Reshaping a minibinder against a murein L,D-transpeptidase family protein

The surface this binder covers combines a short helix, a few strands and the loops around them. It is rich in arginine and lysine, with tyrosines and small nonpolar residues in between. It belongs to a murein L,D-transpeptidase catalytic domain family protein from Bacteroidota, and the sequence here may represent just one domain.

The target sequence: MDKGKEIAEKASLLYDRLNLRNLGLSPEAFNYAYRGYEYLLDKNLVNDSAYLTICDFTQSSKQKRLYLIDMLDNKILLNTYVAHGHNSGGEYATRFSNRLRSKQSSLGFYVTQNTYVGEHGLSLRMEGLEPGFNDKAYRRAIVLHGASYIGNGSTGRSYGCPAVPKNESKQIINTIKNGTCLFIYHPDKKYLQGSKILND

The starting minibinder, 81 residues long: QRLLTFAEFRERYPDDYLFHAKVMYRAYLLLPELFASGQEDDLPDEFDDVFKAVPDDEDEQDAYIDAFFAQRGQPPFDYDQ

Modelled complex:
């Protein structure tokens, strides 16, 4: 059996086991996330296999579109909100950028790093792993952080950082920091065609 | 035109992450025209390497930045001037 077909079959089985359809995550989004997760572990670009975090920007910002998955115990630890960049769109993110000062979200795979405390409190550094799509994350100071404006019927927009509800941010960050896979997804044509990870 | 001090740079280019602000300032000292024209995207990719192994201990961060920029011809920098 072709390795790519085997990965797709494992992703499909896990998608069903996790009941992700009922939580709103499309099978396509999960299949891409799973494929990239396995690729990054195989290439030693991610060194903690315990968690996979998916931000699904095909969904409305008013929906719980962040999925924190325990990949060792095969369970959903948290399904919650995440904001996209101010200039990526309104309720839906439709435009993306890797450029400084764009105020737009980037797409693709990241590996989580250490933390710092900034204006938004505890902040999680992330390294973008896809040249041309998200590899300026450090230079742009893109981090995962909490925001009080998330999760109460109003979906705020960030300057490009993925922002989660303030009351959940510490749990999320402390769970996924230091080397886990995080994937920000949208079926943007340029991204799907150009991502080496998705097309390996 | 004279170069901004670190204090003036922070006012011109607000940044809530002090380590990042210091790195960007050291880059500004090497390539000030990129910052004046808003073309920080054109900083050489090698500058991103400084962010790959940031020390957890803030007391070690200035020495880490100095070591990175020493390889690029900068002496240690006193941010309080």
């Amino acid at each position: 059996m072709d390795k790519g077909k085997e990965i797709a079959e494992k992703a499909s089985l896990l998608y069903d086991r996790l009941n992700l359809r009922n939580l709103g995550l499309s099978p396509e989004a999960f299949n891409y996330a799973y494929r990239g997760y396995e690729y990054l572990l195989d290439k030693n670009l991610v060194n903690d296999s315990a968690y996979l975090t998916i931000c699904d920007f095909t969904q409305s910002s008013k929906q719980k579109r962040l999925y924190l998955i325990d990949m060792l115990d095969n369970k959903i630890l948290l399904n919650t909100y995440v904001a996209h960049g101010h200039n990526s769109g309104g309720e839906y993110a439709t435009r993306f950028s890797n450029r400084l000062r764009s105020k737009q979200s980037s797409l693709g795979f990241y590996v989580t790093q250490n933390t710092y405390v900034g204006e938004h409190g505890l902040s999680l550094r992330m390294e973008g792993l896809e040249p041309g799509f998200n590899d300026k994350a450090y230079r742009r100071a893109i981090v995962l952080h909490g925001a009080s404006y998330i999760g109460n019927g109003s979906t705020g927009r960030s300057y490009g950082c993925p922002a989660v509800p303030k009351n959940e941010s510490k749990q999320i960050i402390n769970t996924i920091k230091n080397g886990t896979c995080l994937f920000i997804y949208h079926p943007d044509k340029k991204y799907l065609q150009g991502s080496k990870i998705l097309n390996d | 035109q004279r170069l901004l001090t670190f204090a003036e740079f922070r006012e011109r280019y607000p940044d809530d992450y002090l380590f990042h602000a210091k790195v960007m300032y050291r880059a500004y000292l090497l390539l000030p025209e990129l910052f004046a024209s808003g073309q920080e995207d054109d900083l050489p990719d090698e500058f991103d390497d400084v962010f790959k192994a940031v020390p957890d201990d803030e007391d070690e961060q200035d020495a880490y930045i100095d070591a990175f920029f020493a390889q690029r011809g900068q002496p240690p920098f006193d941010y309080d001037q």

All structures and effects here are computed, and none is measured by experiment. Each step makes one replacement in the parent sequence, meaning the best design up to that point.

In the starting model, the binder's Glu40, Asp41, Asp45 and Asp48 face the target's Arg99, Arg101, Lys136 and Arg139. The binder's Val54 and Asp56 meet the target's strands, while its Tyr13, Asp16, Tyr17 and His20 form another group of contacts.

Relative to the parent sequence, p.Val54Ser is predicted to weaken the association with the target. Val54 sits in a binder loop, where its backbone hydrogen-bonds to the target's Asn114 and it rests against the target's Arg125. Serine only grazes both. An arginine has a hydrocarbon stem beneath its charged tip, and a small polar side chain probably covers that stem less well than valine does. Valine stays.

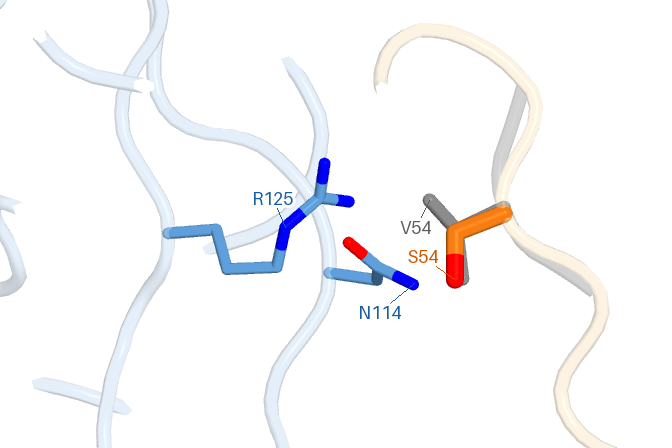
The p.Val54Ser site beside the target's Asn114 and Arg125, with the old side chain in gray, the new one in orange and target residues in blue. In every panel, a dashed line is a polar contact in that particular model; some don't hold up in repeat predictions, and the text doesn't count them.

With p.Leu43Ala, predicted binding suffers. This binder loop residue hydrogen-bonds to the target's Arg139 through its backbone, and alanine keeps that bond. The loss appears elsewhere, as the binder's Val54 lets go of the target's Asn114 and Arg125. The leucine side chain may therefore support the shape that holds other contacts in place, and it is retained.

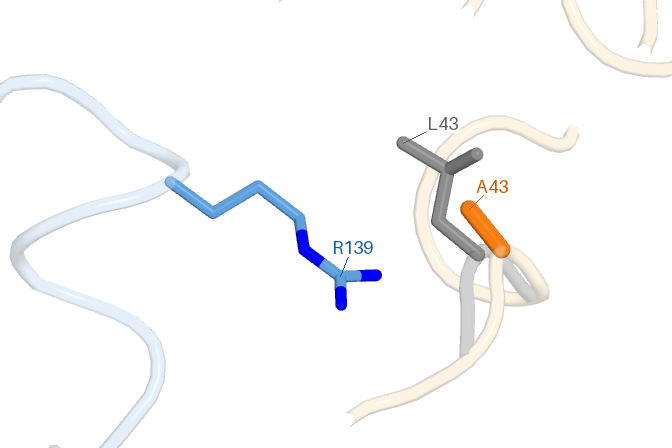
The p.Leu43Ala site with the target's Arg139.

When introduced into this binder, p.Tyr17Asp greatly impairs modelled binding. The loop residue Tyr17 lies against the target's Tyr116 and Arg125, whereas aspartate merely brushes the target's Ala141. The neighbors rearrange too: the binder's Asp16 leaves the target's Glu119 for a salt bridge with Arg101, and the binder's Asp15 settles against the target's Tyr159. These gains apparently cannot make up for a broad aromatic ring, so tyrosine remains.

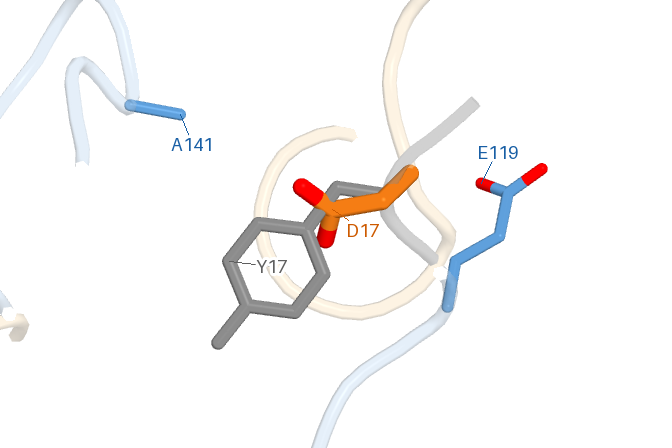
The p.Tyr17Asp site, with the old binder laid onto the new pose and the target's Glu119 and Ala141 drawn.

If we introduce p.Asp48Leu, we see much looser predicted binding. From the binder's fourth helix, Asp48 forms salt bridges with the target's Lys136 and Arg139. With leucine there, the model cannot place the binder reliably, so there are no new contacts to interpret. A likely cause is that a greasy side chain offers nothing to those positive charges. The aspartate is kept.

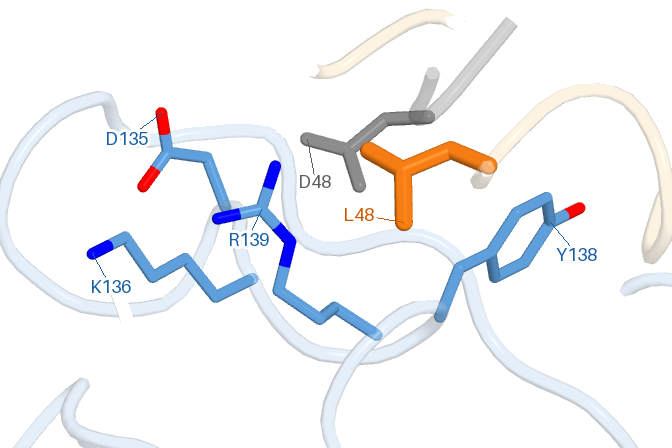
The p.Asp48Leu site with the target's Asp135, Lys136, Tyr138 and Arg139.

Our model estimates that p.Tyr13Ile boosts binding. Tyr13, in a binder loop, leans on the target's Arg101, while isoleucine makes no lasting contact with the target. The contacts alone do not explain the gain, though a smaller, branched side chain might let the loop settle more comfortably. Ile13 becomes part of the parent sequence.

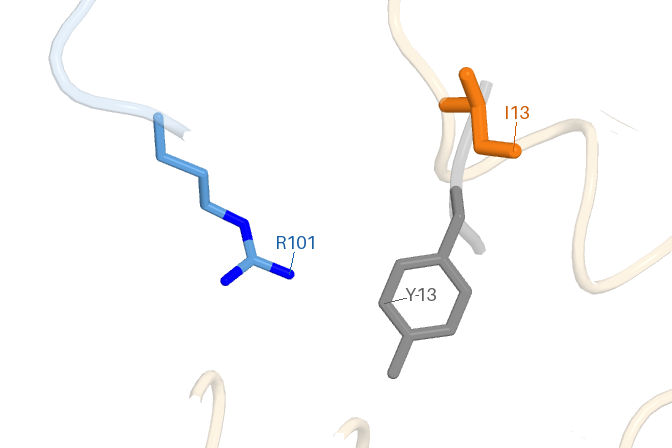
The p.Tyr13Ile site with the target's Arg101.

The binder bearing p.Pro55Thr is expected to engage the target far less tightly than the parent sequence does. Either residue at this loop position only skims the target's Asn114, but distant contacts shift. The binder's Asp48, Phe51 and Lys52 gain contact with the target's Lys136, Arg139 and Tyr138, respectively. Meanwhile, the binder's Glu40 loses its hold on the target's Leu100 and Arg139, and Asp41 no longer nestles against the target's Arg99. Proline restricts the backbone, so removing it may change how the whole binder is seated. Proline stays.

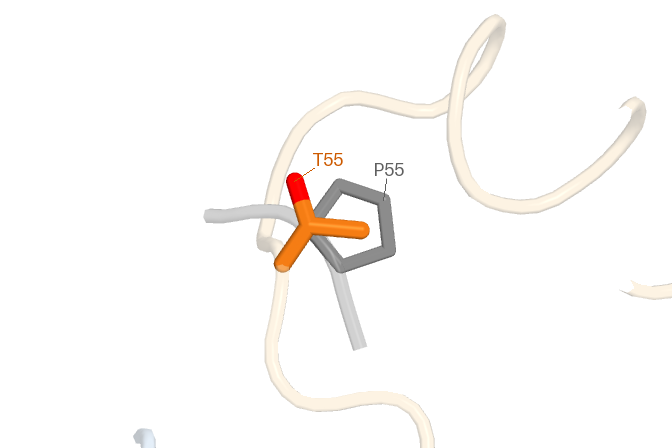
The p.Pro55Thr site, with no target residue close enough to be drawn.

Compared with the parent sequence, p.Pro14Arg weakens the computed association. Pro14, in a binder loop, sits against the ring of the target's Tyr159, and arginine finds no consistent partner. Proline's compact ring pairs well with aromatic faces, and the long, flexible replacement probably gives up both that fit and some loop stiffness. It is not carried forward.

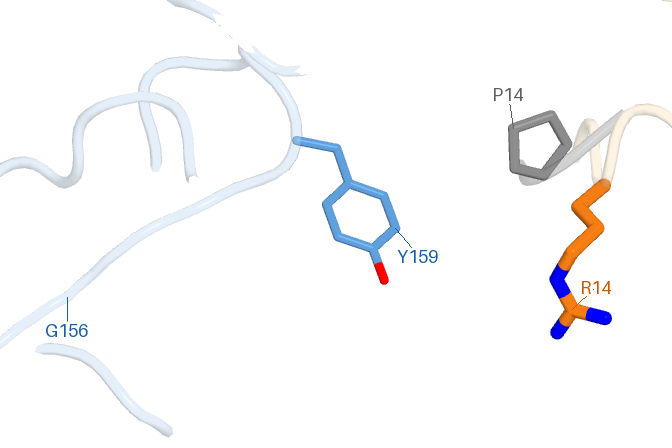
The p.Pro14Arg site with the target's Gly156 and Tyr159.

As for p.Asp16Ser, predicted binding improves. The binder's loop residue Asp16 lies against the target's Gly118 and Glu119 and hydrogen-bonds to the backbone of Glu119, but this brings its negative charge close to that of the glutamate. Serine gives up these contacts and only lightly meets the target's Ala141. Relief from charge repulsion plausibly outweighs the lost hydrogen bond. Ser16 joins Ile13 in the parent sequence.

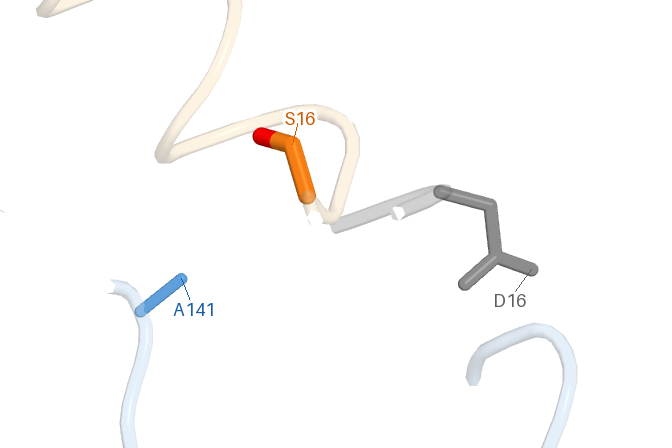
The p.Asp16Ser site, with the old binder laid onto the new pose and the target's Ala141 drawn.

Introduced into this binder, p.Leu43Gln severely impairs predicted binding. Leucine's backbone bonds to the target's Arg139, but the glutamine variant yields no trustworthy arrangement of the complex. Since both the small alanine and the similarly sized but polar glutamine fall short, this loop position seems to need hydrophobic bulk. Leucine is again retained.

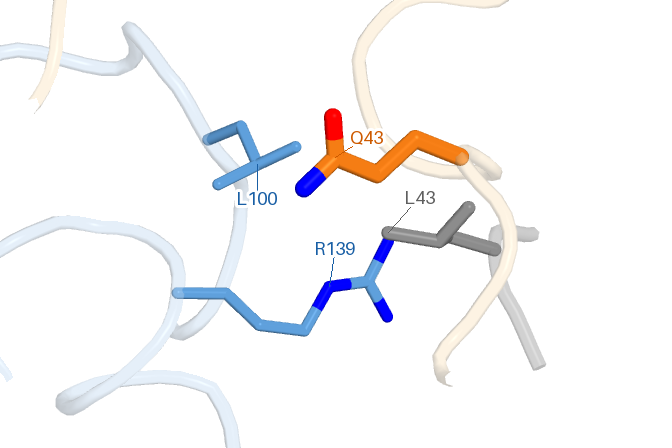
The p.Leu43Gln site with the target's Leu100 and Arg139.

If we make p.Val54Asp, the model gives much looser binding. In place of valine's backbone bond to the target's Asn114 and its snug contact with Arg125, aspartate touches and hydrogen-bonds to Asn114 and forms a salt bridge with Arg125. The binder's Asp48 also gains a salt bridge to the target's Lys136, and Phe51 meets the target's Arg139, but the binder's Asp56 loses its hydrogen bond to Asn114. Attractive as the new pairings look, the result agrees with the serine step in suggesting that nonpolar cover matters more here. Valine stays.

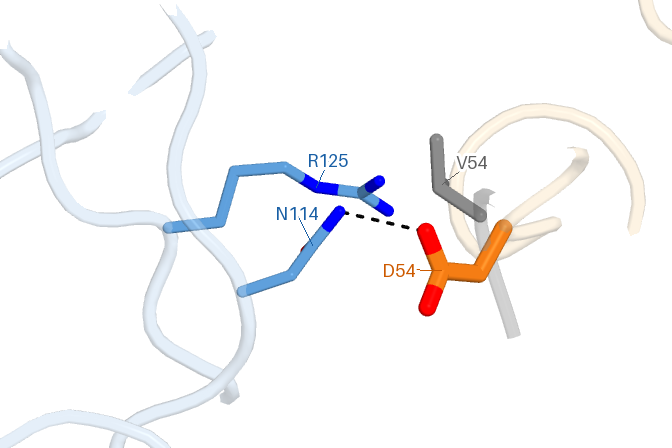
The p.Val54Asp site with the target's Asn114 and Arg125.

Our model estimates that p.Met24Tyr sharply diminishes binding. Met24, in the binder's second helix, has only glancing contact with the target's Leu100 and Arg139, and with tyrosine the binder's placement becomes uncertain. A rigid ring may be too bulky for a space that flexible methionine can adapt to, although no dependable structure confirms this. Methionine is kept.

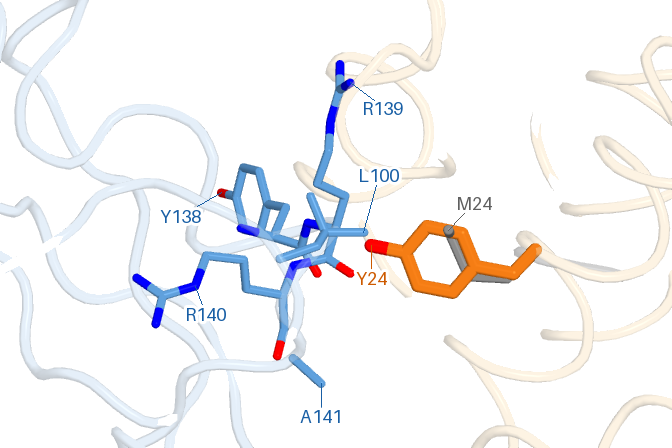
The p.Met24Tyr variant laid onto the earlier design's pose, with the target's Leu100, Tyr138, Arg139, Arg140 and Ala141.

The binder bearing p.Val54Ile is predicted to engage the target about as tightly as the parent sequence does. Isoleucine preserves both the backbone hydrogen bond to the target's Asn114 and the contact with Arg125. Alongside serine and aspartate, it points to a preference for a branched, nonpolar side chain, with room for one more carbon. With no clear gain, the parent sequence keeps valine.

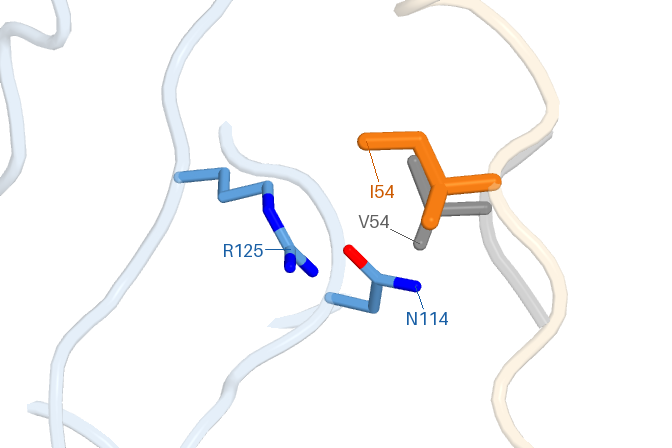
The p.Val54Ile site with the target's Asn114 and Arg125.

Relative to the parent sequence, p.Gln61His leaves the modelled association essentially unaltered. Gln61, in the binder's fifth helix, only just reaches the target's Arg125, and histidine has no persistent contact. Such a marginal touch probably contributes little, and the replacement is not adopted.

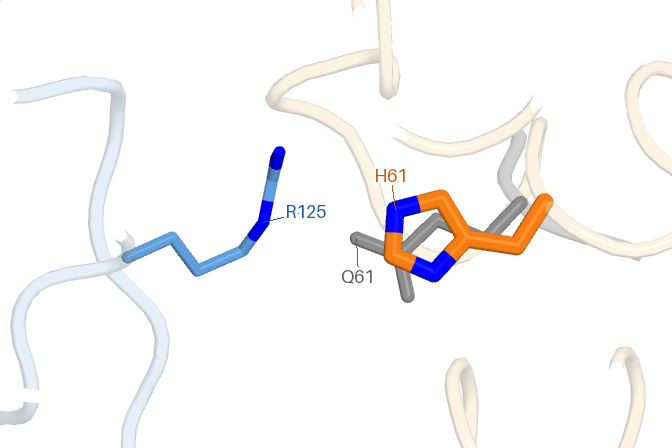
The p.Gln61His site with the target's Arg125.

With p.Glu58Thr, computed binding is largely unaffected. Glu58, in the same binder helix, grazes the target's Val117, while threonine makes no regular contact. The glutamate has no salt bridge with the target to lose, which may be why its charge is dispensable when that of Asp48 appears to matter so much. The parent sequence is unchanged.

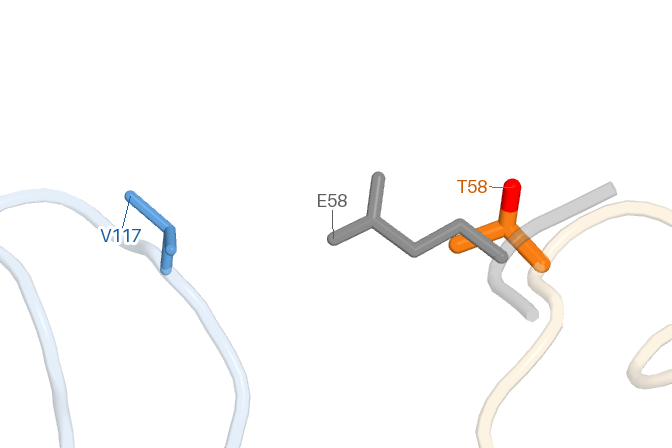
The p.Glu58Thr site with the target's Val117.

When placed in this binder, p.Tyr17Gly greatly impairs predicted binding. In the current parent sequence, Tyr17 rests against the target's Tyr116 and Ala141 and hydrogen-bonds to Arg125. Glycine keeps only a faint touch on Tyr116. The binder's Ser16 gains a backbone hydrogen bond to that tyrosine, but its Asp15 moves from the target's Tyr159 to the similarly charged Glu119, and its Asp56 loses the bond to the target's Asn114. As with aspartate, removing the ring seems to unsettle the surrounding loop. Tyrosine stays.

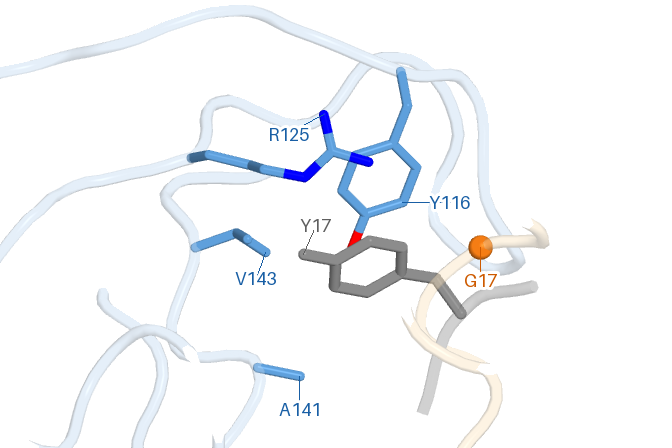
The p.Tyr17Gly site with the target's Tyr116, Arg125, Ala141 and Val143.

The best design overall is p.Tyr13Ile/p.Asp16Ser. It is predicted to bind far better than the starting design, and its interface is modelled with confidence.

The final sequence: QRLLTFAEFRERIPDSYLFHAKVMYRAYLLLPELFASGQEDDLPDEFDDVFKAVPDDEDEQDAYIDAFFAQRGQPPFDYDQ

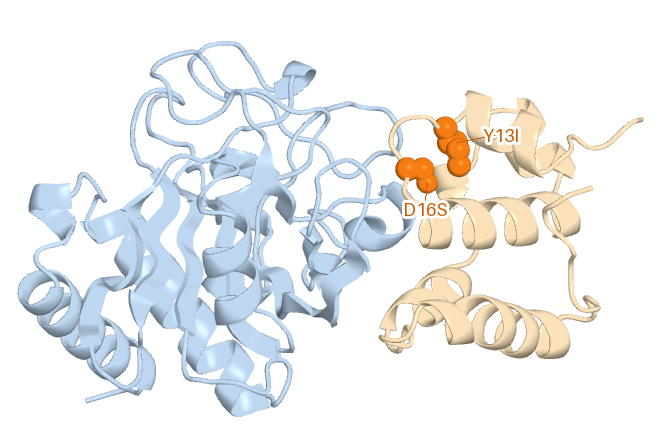
The final complex, with the target in pale blue, the binder in pale orange and the side chains that differ from the start as orange spheres.

On this target, the predictions favor a binder that meets the basic helix and loop with acidic residues. The binder's Glu40 pairs with the target's Arg101, Asp41 with Arg99, and Asp45 and Asp48 with Arg139, although only Asp48 is tested by replacement. The target's Arg139 also takes hydrogen bonds from the binder's His20 and from the backbone at positions 40, 41 and 43. Other untested contacts join the binder's Phe51 to the target's Tyr138, Lys52 to Glu127 and Asp56 to Asn114.

Against the target's strands, the predictions favor tyrosine at binder position 17, covering Tyr116 and reaching Arg125, and valine or isoleucine at position 54. They also favor leucine at 43, methionine at 24 and proline at 14 and 55, which may act partly by holding the binder's shape. Isoleucine at 13 and a small, neutral serine at 16 are preferred despite making little contact, while 58 and 61 tolerate the replacements tried. The predictions argue against an acid beside the target's Glu119, a bulky ring at 24, loss of the ring at 17, and polar side chains at 43 or 54, even where one offers a new salt bridge.